Target, ferrous iron transport protein A from Spirochaetota: MSLEALEKGKRAVVARIEGGLYAREKLLELGVVPGVPVRKLQGGRNGTVLVEVLGSQVMIGHGLAAKVMLG

Starting nanobody, numbered sequentially along its chain: DVQLVESGGGSVQAGGSLRLSCAASGKTSGILLMGWFRQAPGKEREGVAAGLTSIGKTYYADSVKGRFTVSLDNAENTVYLQMNSLKPEDTALYYCAAAVALDPYGDFGESKFYWGQGTQVTVSS

Folding the sequences together gives this model.
């Protein structure tokens, strides 16, 4: 299940990142790497998701969120 | 594997300051980020502050912005948390955490997340 598919308000742990080096680098800059706990706060109007990671709230685009696999 | 050892916890009065430190040892060459989480009695563990080792970017919970400063010493594989203007609601067990790449020359899609044992911070009014 991806971060894009995660239900609003639910918590999960990142299992892996699917995608090329660019996607992985962008997600690392947001603190999103395997093992990091995340919580989905809301799905955006245009597929953007709002998540809590490392205590901070970050917006993740639809395409990147679909590449974050949860455990 | 990586071991994380926290120190610097203790008791202070409201308005006071503490500095936490956490040293990583073991296979530390792949550390991607280090940071701090906390858990108060009856509450879920929450992220407090973290930093990336490669680019110096830092992250803070809204509740601590302007009061806490995270910093990394990459040469010593150590993360610090300077905690100023402490409030009773900051009372918690503070955990050091690190994300470590399984292949430091490969992509960042595979990593492990390690936790320390925690250090207690108590802020009295």
């Amino acid at each position: 299940m991806s971060l894009e598919a995660l239900e609003k308000g639910k918590r999960a742990v990142v299992a892996r990142i699917e995608g090329g080096l660019y996607a992985r680098e962008k997600l690392l800059e947001l603190g999103v790497v395997p093992g990091v706990p995340v919580r989905k706060l809301q799905g955006g109007r245009n597929g953007t998701v709002l998540v809590e990671v490392l205590g901070s709230q970050v917006m993740i685009g639809h395409g990147l969120a679909a590449k974050v696999m949860l455990g | 594997d990586v071991q994380l050892v926290e120190s610097g916890g203790g008791s202070v009065q409201a308005g006071g300051s503490l500095r936490l430190s956490c040293a990583a040892s073991g296979k530390t060459s792949g550390i991607l980020l280090m940071g701090w989480f906390r858990q108060a009695p009856g509450k879920e563990r929450e992220g407090v502050a973290a930093g990336l080792t490669s680019i110096g970017k830092t992250y803070y919970a809204d509740s601590v912005k302007g009061r806490f400063t995270v910093s990394l010493d990459n040469a010593e594989n150590t993360v610090y948390l300077q905690m100023n203007s402490l409030k009773p609601e900051d009372t918690a067990l503070y955990y050091c955490a690190a994300a470590v790449a399984l292949d430091p020359y490969g992509d960042f899609g595979e990593s492990k997340f390690y936790w320390g044992q925690g250090t207690q911070v108590t802020v009295s009014s």

All structures and binding outcomes here are computed predictions, not laboratory measurements.

## Variant 1

Q: In the binder, CDR1 Leu33 packs against target Leu54, and CDR3 Ser111 hydrogen-bonds to target Pro34's backbone. What does L33M+S111W do?

A: It is expected to hurt, and the model cannot place the binder reliably. Tryptophan may be too bulky here, though methionine could share the blame. The starting design remains the parent sequence, which changes only when a variant improves on it.

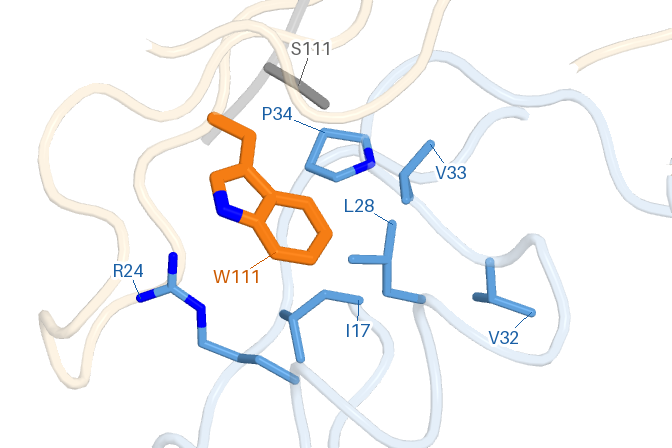
S111W near target Leu28, Val33 and Pro34, with the old side chain gray, the new one orange and target residues blue. Each close-up shows one of several predicted models, with close polar atoms joined by dashes; the text follows the consensus of the predictions, so the two can differ.

## Variant 2

Q: Binder Leu32 contacts target Leu28, CDR2 Ile55 grazes Glu29, Phe108 meets Glu25 and Leu28, and Phe113 covers the Gly35–Pro37 strand. How does L32V+I55L+F108L+F113L fare?

A: These substitutions are expected to hurt. No dependable pose emerges, perhaps because smaller side chains leave gaps in the packing.

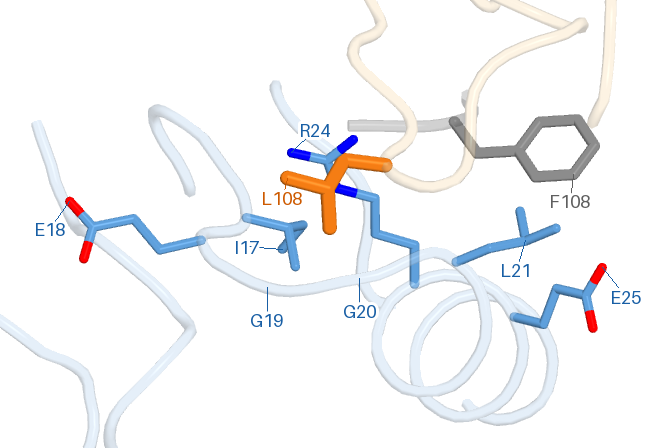
F108L, superimposed, near target Leu21, Arg24 and Glu25.

## Variant 3

Q: Binder Leu33 and Ala50 touch target Leu54, Asp107 forms a salt bridge with Arg24, and Phe108 lies against Glu25 and Leu28. What about L33I+A50V+D107N+F108I?

A: It is expected to hurt, leaving the binding mode uncertain. Side chains that branch close to the backbone may fit poorly, and asparagine cannot form the salt bridge.

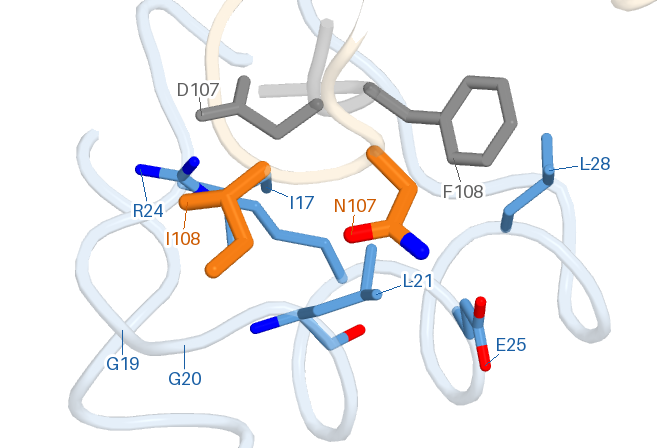
F108I+D107N, superimposed, near target Arg24, Glu25 and Leu28.

## Variant 4

Q: Binder Tyr59, in CDR2, hydrogen-bonds to target Glu29's backbone and packs against Leu30, Leu54 and Ser56. Ser111 bonds to target Pro34. What follows from Y59L+S111T?

A: Little change is expected, and neither substitution is kept. Threonine retains a hydroxyl while leucine loses one, but the pose is too uncertain to explain the result.

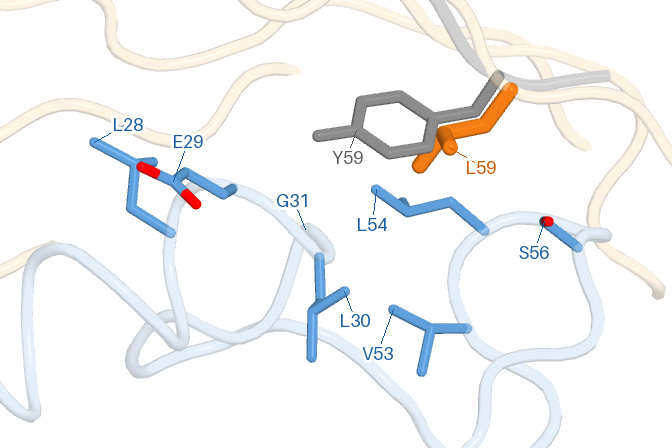
Y59L near target Glu29, Leu30 and Leu54.

## Variant 5

Q: Binder Asp107 pairs with target Arg24, and Ser111 with target Pro34's backbone. What does D107R+S111G do?

A: The pair is expected to help and enters the parent sequence. Arg107 only brushes target Arg24, while Gly111 makes a backbone-to-backbone hydrogen bond with target Ala15. Binder Ile55, Tyr59 and Tyr60 gain contacts with target Leu28, Gly31 and Ser56, respectively. Glycine may let CDR3 settle against the strand, although neither substitution is tested alone.

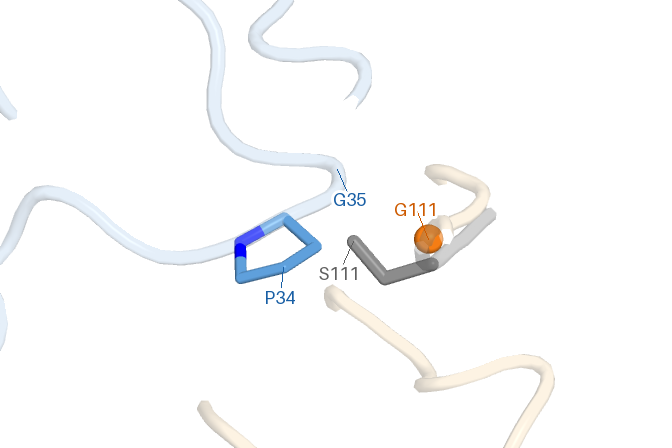
S111G, superimposed, near target Pro34 and Gly35.

## Variant 6

Q: Binder Lys57, in CDR2, hydrogen-bonds to target Glu29's backbone, and Phe113 covers Gly35–Pro37. How does K57F+F113Y compare?

A: It is expected to hurt badly, with no trustworthy placement. Phenylalanine cannot supply lysine's hydrogen bond, and tyrosine's hydroxyl may suit the nonpolar patch poorly.

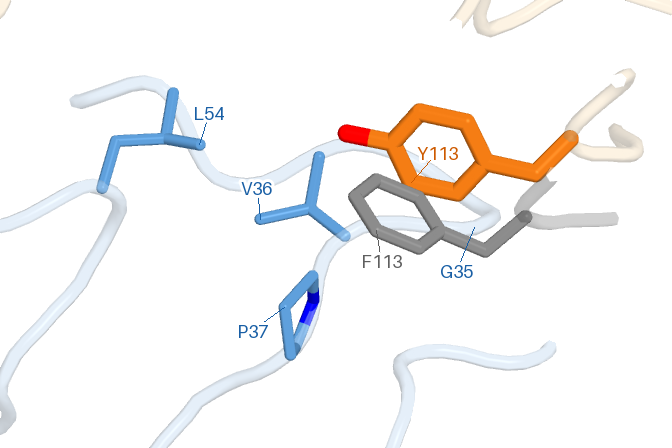
F113Y near target Gly35, Val36 and Pro37.

## Variant 7

Q: Binder Leu32 now rests on target Val33 and Pro34. Leu52 packs against target Leu28, Ser54 grazes it, and Lys57 bonds to Glu29. What about L32F+L52I+S54G+K57R?

A: Together they are expected to hurt greatly, and the docking becomes unreliable. Even similar side chains differ in shape, so crowding is plausible, but no culprit is isolated.

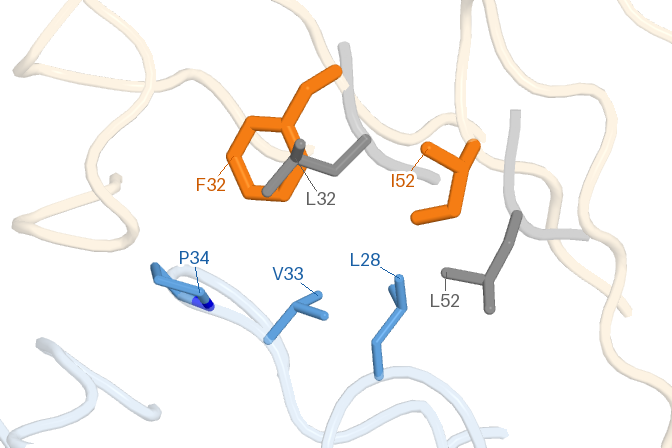
L32F+L52I near target Leu28, Val33 and Pro34.

## Variant 8

Q: Binder Leu32 sits against target Val33 and Pro34, while Arg107 skims Arg24. What does L32F+R107D do?

A: This is expected to hurt severely. No clear pose supports a restored salt bridge. The ring at 32 may crowd the target's loop, or aspartate may no longer suit CDR3.

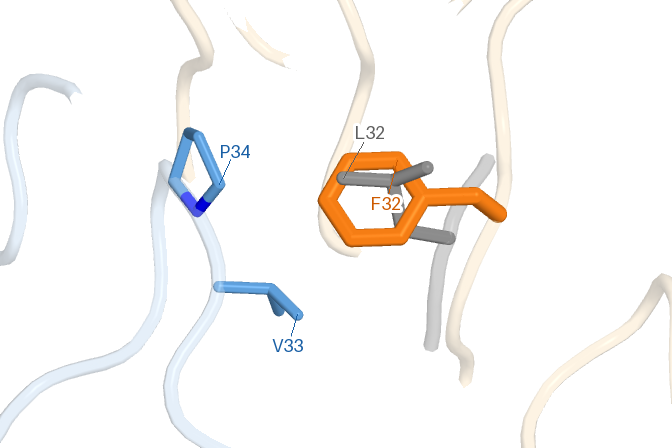
L32F near target Val33 and Pro34.

## Variant 9

Q: Binder Leu33 contacts target Leu54, and Phe108 leans on target Arg24. How does L33I+F108R fare?

A: The pair is expected to hurt, and the complex is poorly defined. Another positive charge near Arg24 could be repelled, or isoleucine could pack less well.

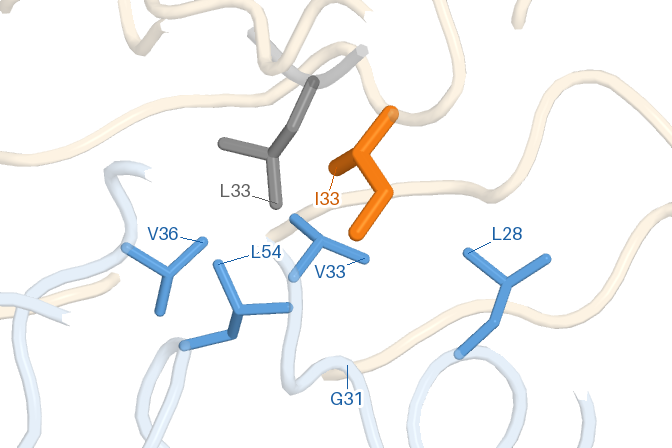
L33I near target Val33, Val36 and Leu54.

## Variant 10

Q: In CDR3, Arg107 and Phe108 meet target Arg24, Lys112 grazes Gly35, and Phe113 covers Gly35–Pro37. What follows from R107D+F108S+K112R+F113L?

A: The set is expected to hurt considerably. The model settles on no firm arrangement, possibly because losing both rings strips packing surface from the loop.

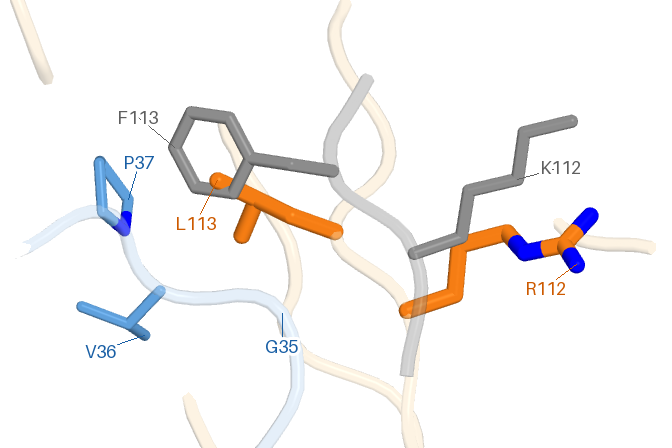
F113L+K112R near target Gly35, Val36 and Pro37.

## Variant 11

Q: Binder Tyr59 hydrogen-bonds to the backbone of target Glu29 and Gly31 and packs against Leu30, Gly31 and Leu54. What does Y59L do alone?

A: It is expected to hurt. Leucine only skims those residues, and binder Tyr60 loses its bond to target Ser56. In this parent sequence, tyrosine's reach and hydroxyl probably help position CDR2.

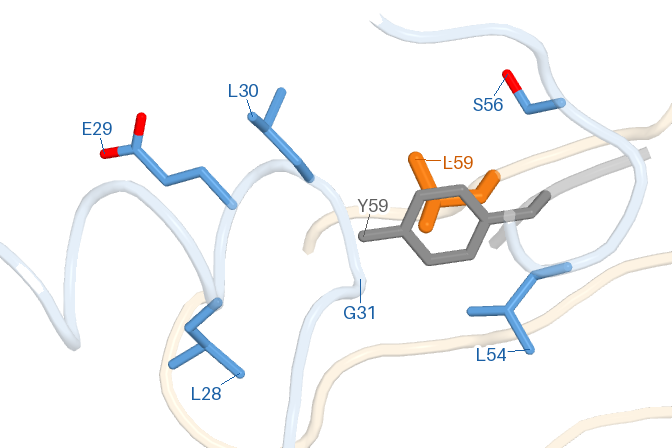
Y59L near target Glu29, Leu30, Gly31 and Leu54.

## Variant 12

Q: Binder Ser54 lightly touches target Leu28, and Lys57 bonds to Glu29's backbone. What about S54R+K57Y?

A: These are expected to hurt. Arg54 packs against target Leu28, but Tyr57 merely brushes Glu29, and Gly111 loses its bond to target Ala15. The lost hydrogen bonds may outweigh the added packing.

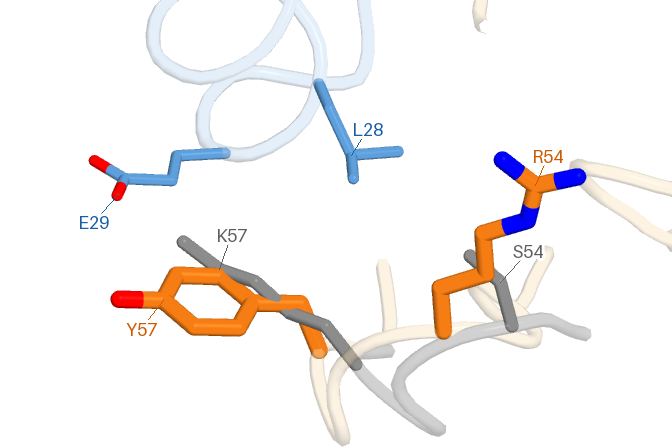
K57Y+S54R near target Leu28 and Glu29.

## Variant 13

Q: Binder Ile55 rests on target Leu28, and Gly111 pairs with Ala15's backbone. How does I55V+G111E compare?

A: It is expected to hurt sharply, with no reliable pose. Glutamate may obstruct the close approach glycine allows, while valine has less reach than isoleucine.

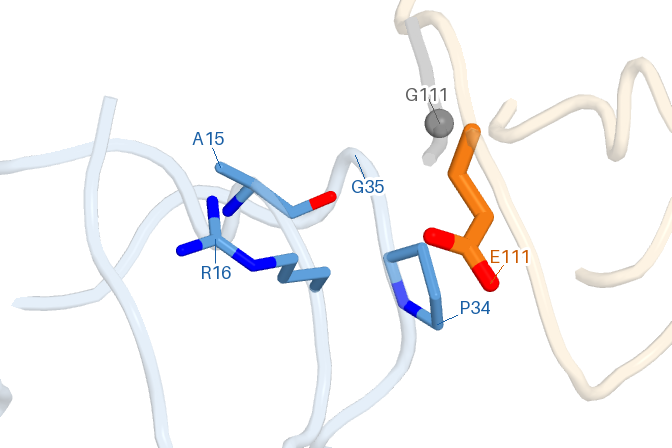
G111E, superimposed, near target Ala15, Arg16 and Pro34.

## Variant 14

Q: Binder Tyr59 bonds to target Glu29 and Gly31. In CDR3, Ala99 packs against target Gly35, Lys112 grazes it, and Phe108 contacts Arg24. What does Y59L+A99S+F108Y+K112Y do?

A: The combination is expected to help, and all of it joins the parent sequence. Ser99 packs against target Val33 and hydrogen-bonds to Pro34's backbone. Tyr108 meets target Glu18, while Tyr112 brushes Pro34 and Leu59 makes only light contacts. Since Y59L alone is expected to hurt, the CDR3 substitutions probably compensate, perhaps through serine's new bond.

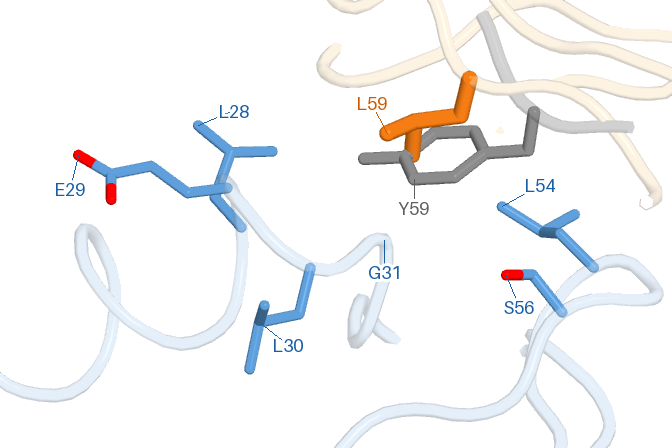
Y59L near target Glu29, Gly31 and Leu54.

## Variant 15

Q: Binder Ala50, in CDR2, just reaches target Leu54, and Phe113 covers Gly35 and Val36. What follows from A50I+F113L?

A: The pair is expected to hurt a great deal, leaving the binder's position unresolved. Isoleucine may overfill alanine's space, or leucine may fit the target's strand poorly.

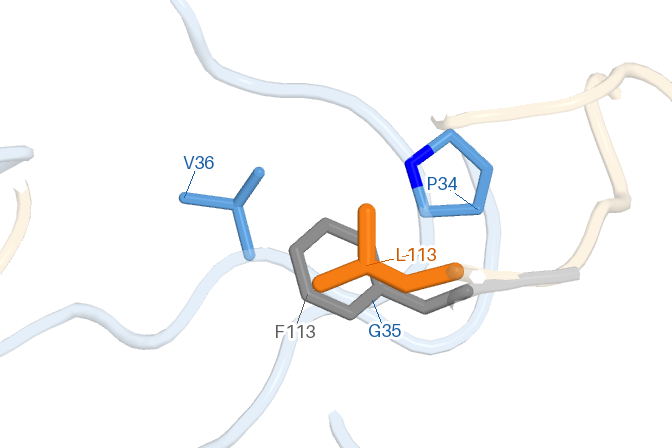
F113L near target Pro34, Gly35 and Val36.

## Variant 16

Q: Binder Phe113 packs against target Gly35 and Val36. What does F113M do?

A: It is expected to help and is kept. Methionine touches the same residues, so the contacts do not explain the gain. Its flexible, unbranched chain may follow the surface better.

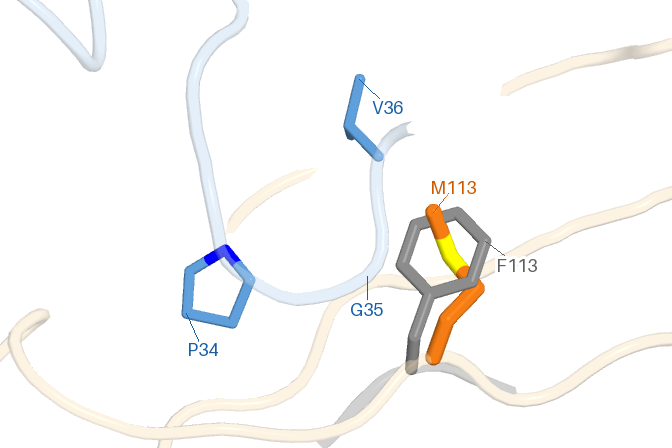
F113M near target Pro34, Gly35 and Val36.

## What the predictions favor

The best design carries Y59L+A99S+D107R+F108Y+S111G+K112Y+F113M. It is predicted to bind far better than the starting nanobody, with moderate confidence in its interface.

Final sequence: DVQLVESGGGSVQAGGSLRLSCAASGKTSGILLMGWFRQAPGKEREGVAAGLTSIGKTLYADSVKGRFTVSLDNAENTVYLQMNSLKPEDTALYYCAASVALDPYGRYGEGYMYWGQGTQVTVSS

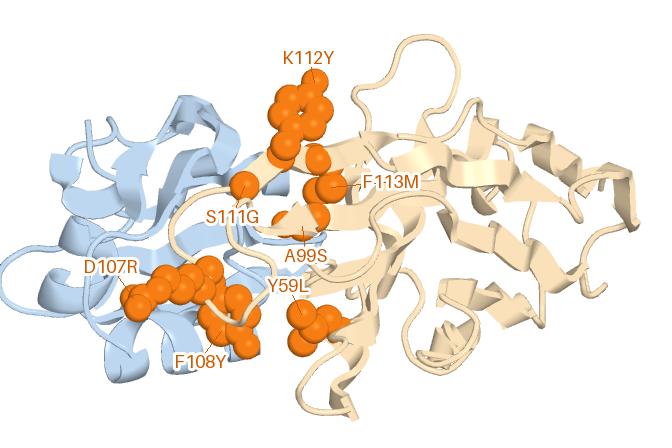
The final complex, with the target pale blue, the binder pale orange and side chains that differ from the start as orange spheres.

The predictions favor nonpolar side chains over the target's hydrophobic surface. Binder Leu32 and Leu33 cover target Val33, and Met113 covers Gly35 and Val36. Binder Phe37 and Leu59 meet target Leu54, while Leu52 and Ile55 lie along the helix at Leu28–Glu29.

Polar contacts mostly address the target's backbone: binder Lys57 bonds to Glu29, Ser99 to Pro34, Gly109 to Ile17 and Asp62 to Gly55. Binder Glu44 adds a salt bridge with target Arg11, whereas one with Arg24 appears dispensable.

The predictions also favor keeping binder position 111 small, and tyrosine at 59 unless other substitutions compensate. Combinations to avoid include those with phenylalanine at 32, larger branched residues at 50, aromatics at 57, aspartate restored at 107, nonaromatic residues at 108 or leucine at 113. None of these is tested alone, so each warning is tentative.